Variants of a nanobody designed against a bacterial YcfA-like protein

Target, a YcfA-like protein: MSKWGKLITRICNLSKDLRFDELRKVLESCGYEMNAPRSGSSHYTFRKQGCAPITIPKHEPIKKVYVEMVRQIVESEAENDEDAE

Starting nanobody (VHH): QVQLVESGGALVQPGGSLRLSCAASKFTVIIHRMRWYRQAPGKEREWVAGITGLKGSTKYEDSVKGRFTISRDDARNTVYLQMNSLKPEDTAVYYCAKIERGPPGSPRYYWGQGTQVTVSS

Backbone model:
Amino acid sequence: MSKWGKLITRICNLSKDLRFDELRKVLESCGYEMNAPRSGSSHYTFRKQGCAPITIPKHEPIKKVYVEMVRQIVESEAENDEDAE
Amino acid sequence: QVQLVESGGALVQPGGSLRLSCAASKFTVIIHRMRWYRQAPGKEREWVAGITGLKGSTKYEDSVKGRFTISRDDARNTVYLQMNSLKPEDTAVYYCAKIERGPPGSPRYYWGQGTQVTVSS
């Protein structure tokens, strides 16, 4: 299993050892762009055109609620798309 | 910027085989819906095969079932189309596509530049 495959499995299982940069990589694969926080903030906002923004603090260990947000995004990419047929 | 580069198209005889490759950059092929389309001269672009989900579920257009196989290589970040028992009607430019989730009902398609497959005596 590749490095990507292992990472996605950990996200889907809501692993407690996920790092901020690991979640960032997955969100960027899904088309999100990271915005730098305001001075003094640890919260990074991820934006994709036409989609709700996602805000994740750069505090490790990453809380489960944020891993759940990323898992939902990953799972949504796999949903059927009738306009593709 | 998302990039898709198809390769492997060639001139082959009927009954021959080809494997097409689609090298992807700036995203991972294992979480996105990936598809092959083809376009013959004077015809609309048509869907051929798809692979999606973490499980890698596959679907095929009826005329290619049993002859074509879509697959992906996570380590090389590449999608393949193995084409066996090729027929003259398979002649087309083959395109790889990434389907990205957008707002409801508004998926985005990212296309490669295509690779020519010609099946002729």
């Amino acid at each position: 299993m590749s490095k990507w495959g292992k990472l996605i499995t950990r996200i889907c299982n809501l692993s407690k050892d996920l790092r901020f940069d690991e979640l960032r990589k997955v969100l960027e694969s899904c088309g999100y762009e990271m915005n730098a926080p305001r001075s003094g903030s640890s919260h990074y906002t991820f934006r994709k055109q036409g989609c709700a923004p996602i805000t994740i603090p750069k505090h490790e260990p990453i809380k489960k609620v944020y891993v759940e947000m990323v898992r939902q995004i990953v799972e949504s990419e796999a949903e059927n798309d009738e306009d593709a047929e | 910027q998302v990039q898709l580069v198809e390769s492997g198209g060639a001139l082959v005889q009927p009954g021959g085989s080809l494997r097409l490759s689609c090298a992807a950059s700036k995203f991972t092929v294992i979480i996105h819906r990936m598809r092959w389309y083809r376009q013959a001269p004077g015809k609309e672009r048509e869907w051929v095969a798809g692979i999606t989900g973490l499980k890698g579920s596959t679907k095929y257009e009826d005329s290619v079932k049993g002859r074509f196989t879509i697959s992906r290589d996570d380590a090389r970040n590449t999608v393949y189309l193995q084409m066996n028992s090729l027929k003259p009607e398979d002649t087309a430019v083959y395109y790889c596509a990434k389907i990205e989730r957008g707002p409801p009902g508004s998926p985005r398609y990212y296309w490669g530049q295509g690779t020519q497959v010609t099946v002729s005596s």

The site includes the target's helical residues Trp4, Ile8, Ser29, Cys30 and Val74 to Ala78, along with a loop around Lys48. The binder meets it mainly through CDR1, with further contacts from CDR2, CDR3 and the framework. Numbering is sequential along each chain and follows no antibody scheme. All structures and effects described here come from computation, and none is measured in the laboratory.

Gly102 to Phe, in CDR3, gives a far poorer predicted binder than the starting design. The glycine only grazes target Cys51, and the variant cannot be placed reliably on the target. A large ring may not fit here, or the loop may need glycine's flexibility.

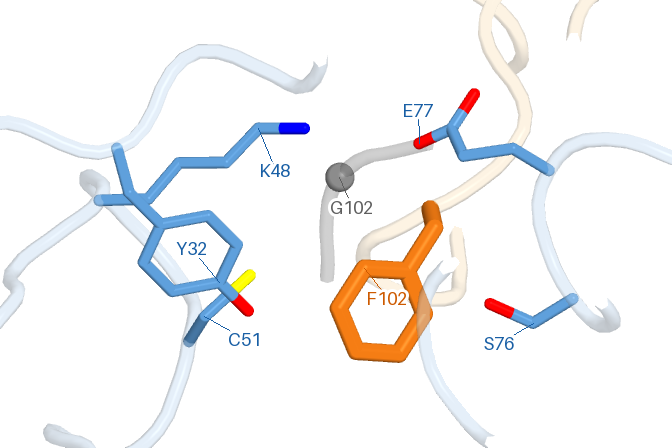
Gly102 to Phe near target Lys48, Cys51 and Ser76, with the old side chain gray, the new one orange and target residues blue. The close-ups each come from a single predicted structure, whose polar contacts are dashed; only those that persist from model to model count as bonds in the text.

With His32 to Thr and Arg35 to Tyr in CDR1, plus Gly53 to Met in CDR2, the nanobody is a much poorer predicted binder. His32 originally hydrogen bonds to target Ser29 and Glu77, while Arg35 and Gly53 lightly touch target Asp81 and Ala78, respectively. No dependable binding geometry emerges, and the effects of the three edits cannot be separated.

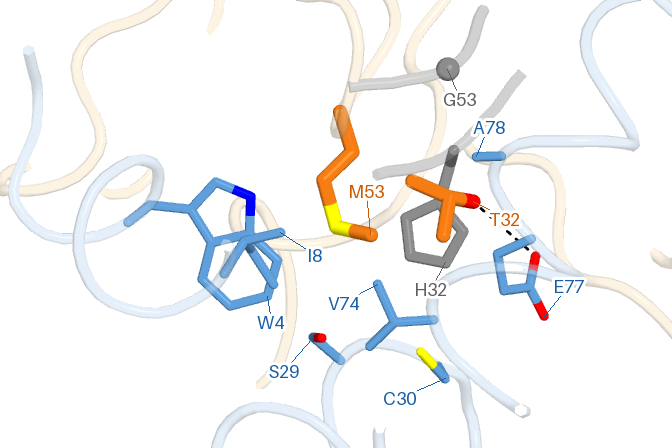
His32 to Thr and Gly53 to Met, with target Ser29, Cys30, Glu77 and Ala78.

Gly53 to Phe alone makes a far poorer predicted binder. The glycine sits at the edge of contact with target Ala78, so a bulky ring plausibly crowds that helix, although the variant's position is too uncertain to show this.

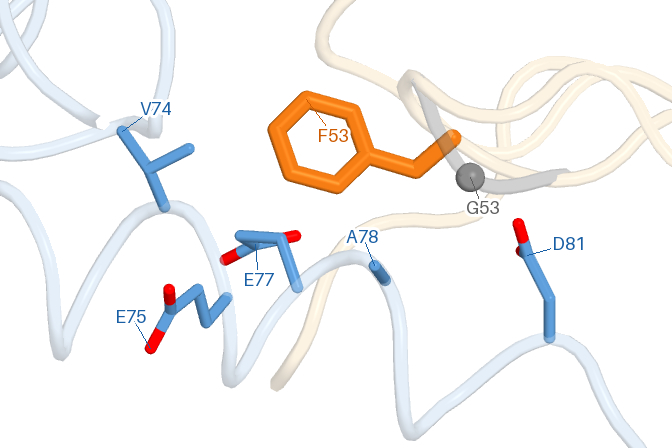
Gly53 to Phe beside target Val74, Glu77 and Ala78.

The variant Glu100 to Lys, in CDR3, is a much poorer predicted binder. The glutamate brushes target Cys30, Gly31, Lys48 and Glu77, whereas the variant has no well-defined complex. The reversed charge may be repelled by target Lys48.

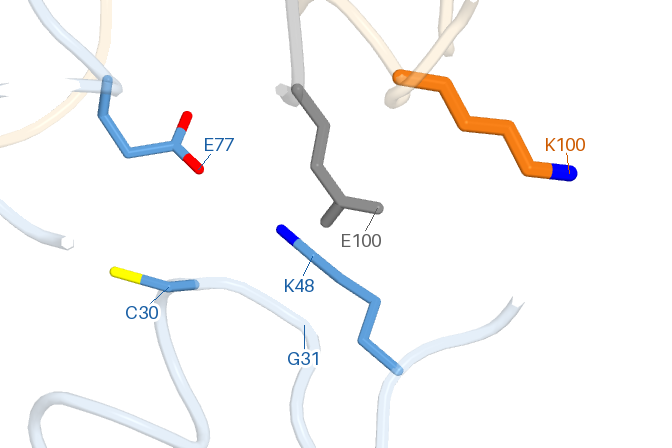
Glu100 to Lys, overlaid on the earlier design's pose, near target Lys48 and Glu77.

Combining Ile99 to Asn, Glu100 to Ala and Arg101 to His in CDR3 yields a far poorer predicted binder. Of the original residues, Arg101 does most: it forms a salt bridge with target Glu79, rests against target Ser76 and makes backbone hydrogen bonds to target Lys48 and Glu77. Losing its reach and charge could matter, but the edit is not isolated and the new contacts are uncertain.

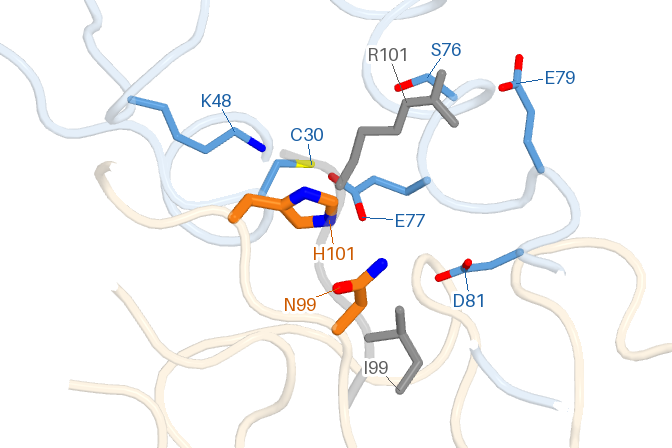
Arg101 to His and Ile99 to Asn, overlaid on the earlier design's pose, near target Ser76, Glu77 and Glu79.

Ile30 to Leu, in CDR1, gives a better predicted binder and replaces the starting design as the running best. Isoleucine lies against target Trp4, whereas leucine meets target Ile8. The two side chains are equally large and both nonpolar, so the gain probably reflects how their branching fits this hydrophobic helix face.

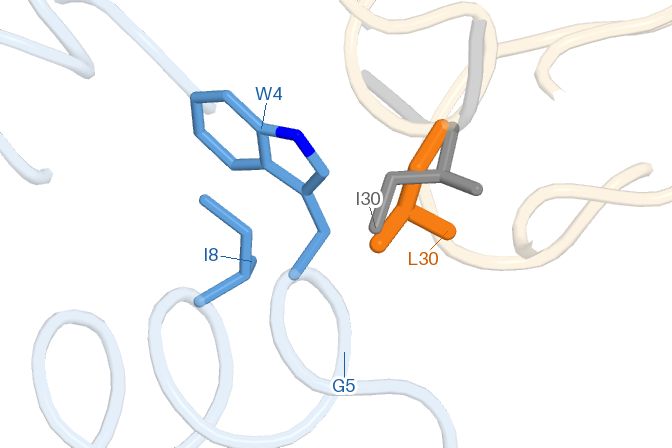
Ile30 to Leu beside target Trp4, Gly5 and Ile8.

Thr28 to Phe and Leu30 to Ile in CDR1, together with Pro103 to Gly in CDR3, produce a better predicted binder. All three carry forward, which undoes the preceding edit. Phe28 keeps threonine's contact with target Trp4 and its backbone hydrogen bond to target Ser29, and adds packing against target Lys25 and Ser29. Ile30 now only skims target Gly5 and Ile8, and Gly103 gives up proline's close fit with target Gly50.

Elsewhere, binder Arg33 gains a hydrogen bond to the backbone of target Glu79, and binder Trp47 and Glu100 settle against target Glu85 and Cys30, respectively. Hydrogen bonds from binder His32 to target Glu77 and from binder Asp74 to target Ser2 disappear. More nonpolar surface at position 28 may help, but no single edit can be credited.

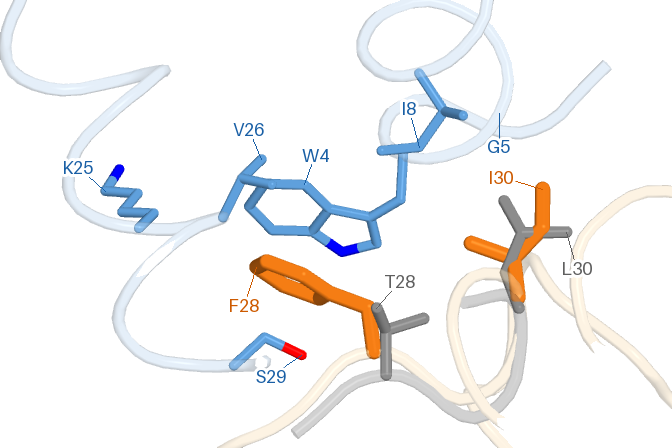
Thr28 to Phe and Leu30 to Ile, with target Trp4, Ile8, Lys25 and Ser29.

A variant with Lys26 to Gly and His32 to Pro in CDR1 and Thr52 to Ser in CDR2 is a far poorer predicted binder than the running best. Its placement is unresolved. Lys26 and Thr52 have only marginal contacts to lose, so the likeliest cause is removal of His32, which hydrogen bonds to target Ser29.

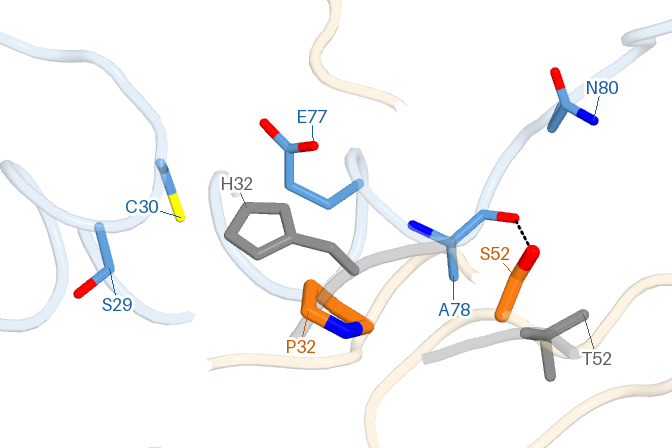
His32 to Pro and Thr52 to Ser, with target Ser29, Glu77, Ala78 and Asn80.

Phe28 to Leu makes a better predicted binder, which becomes the running best. Leucine retains the contact with target Trp4 and the backbone hydrogen bond to target Ser29, but drops the ring's packing against target Lys25 and Ser29. Binder Ile30 now rests on target Ile8, suggesting that the smaller hydrophobic side chain lets CDR1 seat more closely.

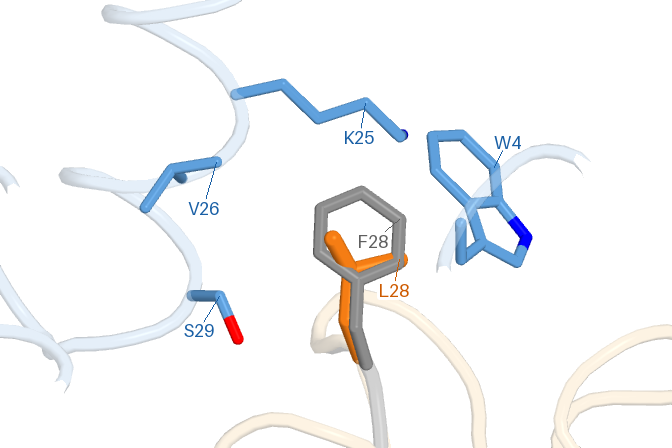
Phe28 to Leu among target Trp4, Lys25, Val26 and Ser29.

With His32 to Phe, the design is a much poorer predicted binder. The new ring still lies against target Cys30 and Glu77 and touches target Ser29, but it cannot make histidine's hydrogen bonds to that serine's side chain and backbone. Binder Ile31 trades target Val26 for Cys30 and Ala78, binder Glu100 gains a salt bridge to target Lys48, and binder Arg33 loses packing with target Ala78 and Glu79. Filling the space apparently does not make up for the lost polar contacts.

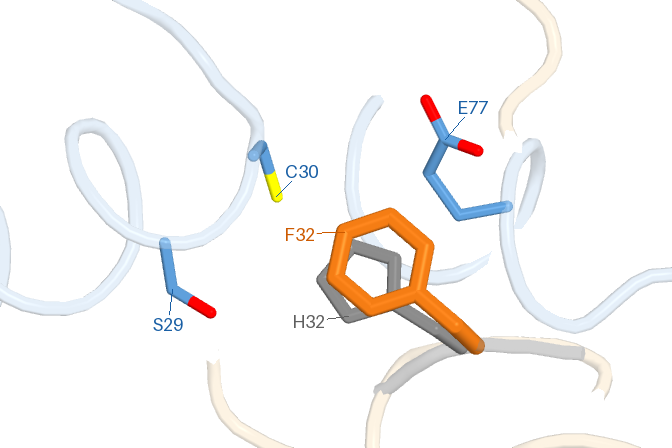
His32 to Phe beside target Ser29, Cys30 and Glu77.

Gly53 to Ile results in a far poorer predicted binder. In the running best, the glycine's backbone hydrogen bonds to the backbone of target Ala78. The variant has no trustworthy bound arrangement, perhaps because a branched side chain blocks so close an approach.

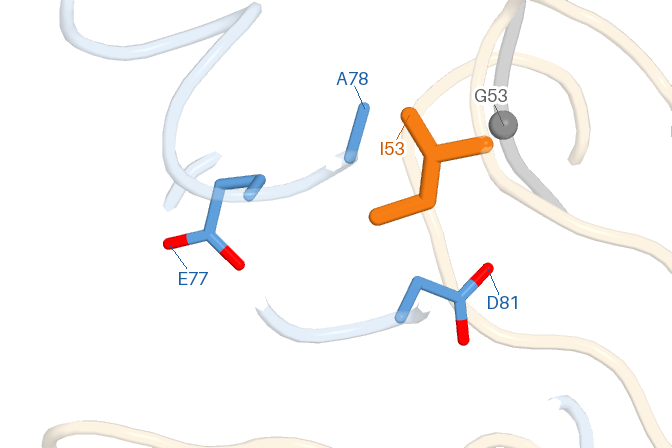
Gly53 to Ile near target Glu77, Ala78 and Asp81.

On its own, His32 to Pro gives a much poorer predicted binder. The complex is left undefined, but proline cannot reproduce histidine's hydrogen bonds to target Ser29 and may also distort CDR1. This edit could therefore account for the earlier result with Gly26 and Ser52.

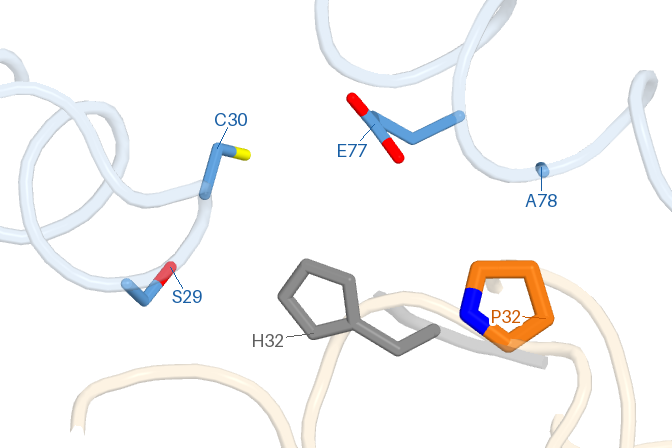
His32 to Pro with target Ser29, Cys30, Glu77 and Ala78.

The Leu28 to Asp variant is a far poorer predicted binder. Aspartate keeps leucine's contacts and even adds a hydrogen bond to target Trp4, while binder Ile31 loses its packing with target Val26. These contacts hardly explain so large a drop, which may reflect the cost of stripping water from a charge beside a nonpolar ring.

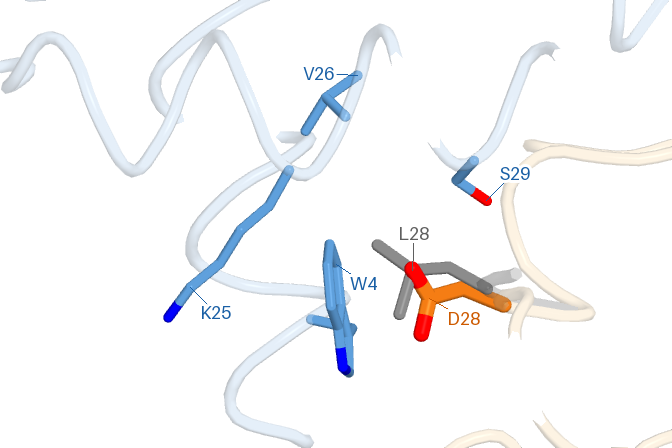
Leu28 to Asp among target Trp4, Lys25, Val26 and Ser29.

Thr52 to Ser and Gly53 to Lys, joined by Tyr109 to His in CDR3, make a much poorer predicted binder with no reliable orientation. Before the edits, Thr52 scarcely reaches target Ala78 and Tyr109 has no lasting target contact. Loss of Gly53 is the probable cause, in line with the single edits there.

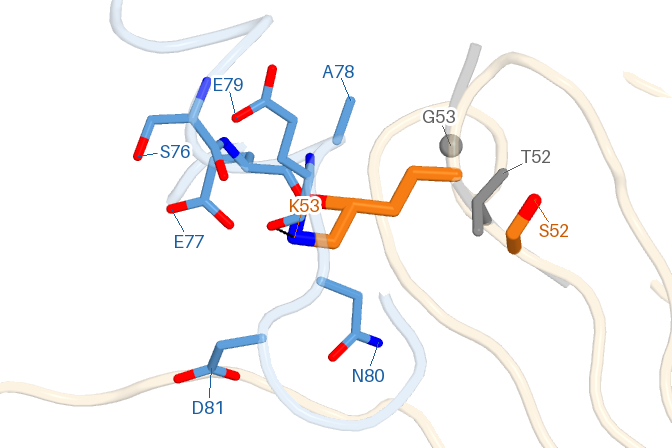
Gly53 to Lys and Thr52 to Ser beside target residues Ser76 to Asp81.

His32 to Gln yields a far poorer predicted binder. Glutamine can form hydrogen bonds, yet the variant finds no clear position on the target. Polarity alone seems insufficient, and histidine's ring may be needed to bond with target Ser29 while fitting against target Cys30 and Glu77.

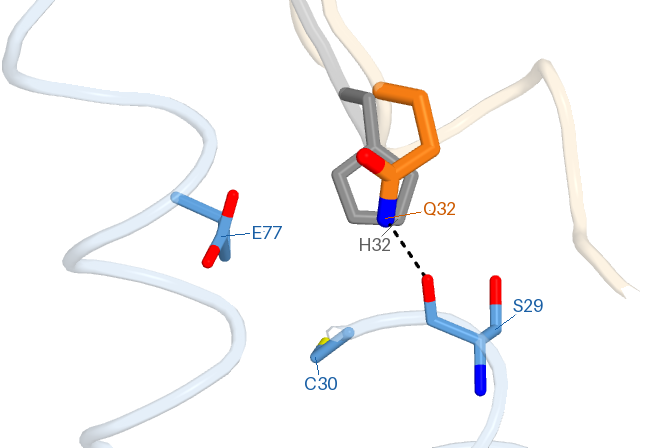
His32 to Gln near target Ser29, Cys30 and Glu77.

With Arg33 to His and Arg35 to Asn in CDR1, plus Tyr109 to Met, the nanobody is a much poorer predicted binder. Arg33 hydrogen bonds to the backbone of target Glu77 and Glu79 and lies along target Ala78 to Asn80, whereas His33 keeps only the Asn80 contact. Asn35 loses arginine's salt bridge and hydrogen bond with target Asp83, and position 109 still makes no steady contact. Binder Arg101 also loses its packing with target Ser76, while binder His32, Thr52 and Pro104 gain contacts with target Glu77, Asn80 and Gly50, respectively. Removing two positive charges beside the target's acidic tail probably drives the result, though neither is tested alone.

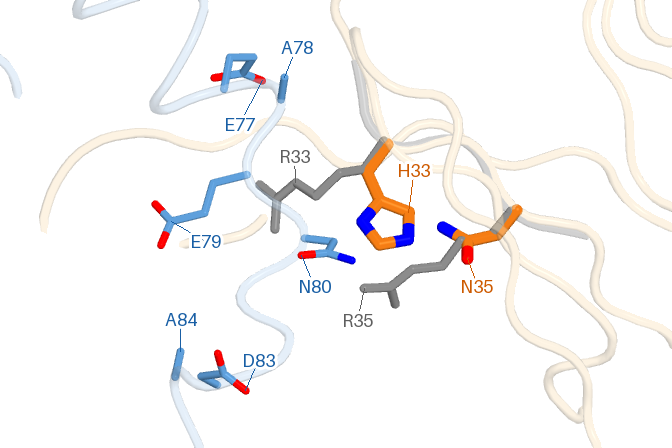
Arg33 to His and Arg35 to Asn, with target Glu77, Glu79, Asn80 and Asp83.

The best design overall is the one produced by Phe28 to Leu: QVQLVESGGALVQPGGSLRLSCAASKFLVIIHRMRWYRQAPGKEREWVAGITGLKGSTKYEDSVKGRFTISRDDARNTVYLQMNSLKPEDTAVYYCAKIERGGPGSPRYYWGQGTQVTVSS

It differs from the start only by Thr28 to Leu and Pro103 to Gly, and it is a far better predicted binder, with a confidently modelled interface.

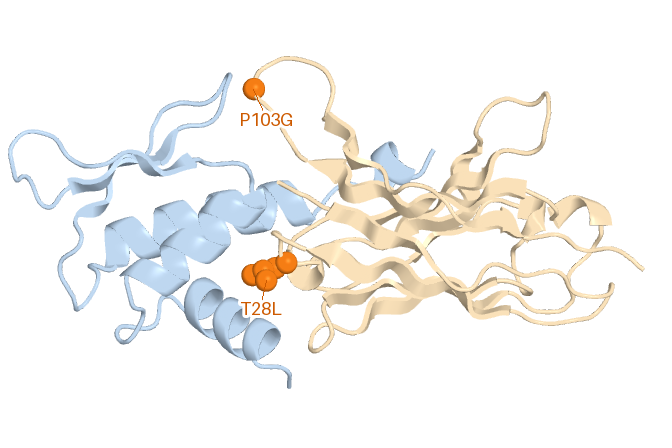
The whole final complex, with the target pale blue, the binder pale orange and side chains that differ from the start as orange spheres.

Against this target, the predictions favor an interface centered on CDR1. Medium-sized nonpolar side chains at binder positions 28, 30 and 31 cover target Trp4, Ile8, Val26 and Val74, with leucine preferred over phenylalanine at 28. Binder His32 supplies both a ring and hydrogen bonds at target Ser29, and Gly53 allows backbone contact with target Ala78. Long, positive side chains at binder positions 33, 35 and 101 appear to suit the acidic C-terminal region, although that evidence, like the evidence for Gly103, comes from combined edits. The predictions disfavor replacing His32 or Gly53, and they argue against aspartate at 28, lysine at 100 and a bulky ring at 102.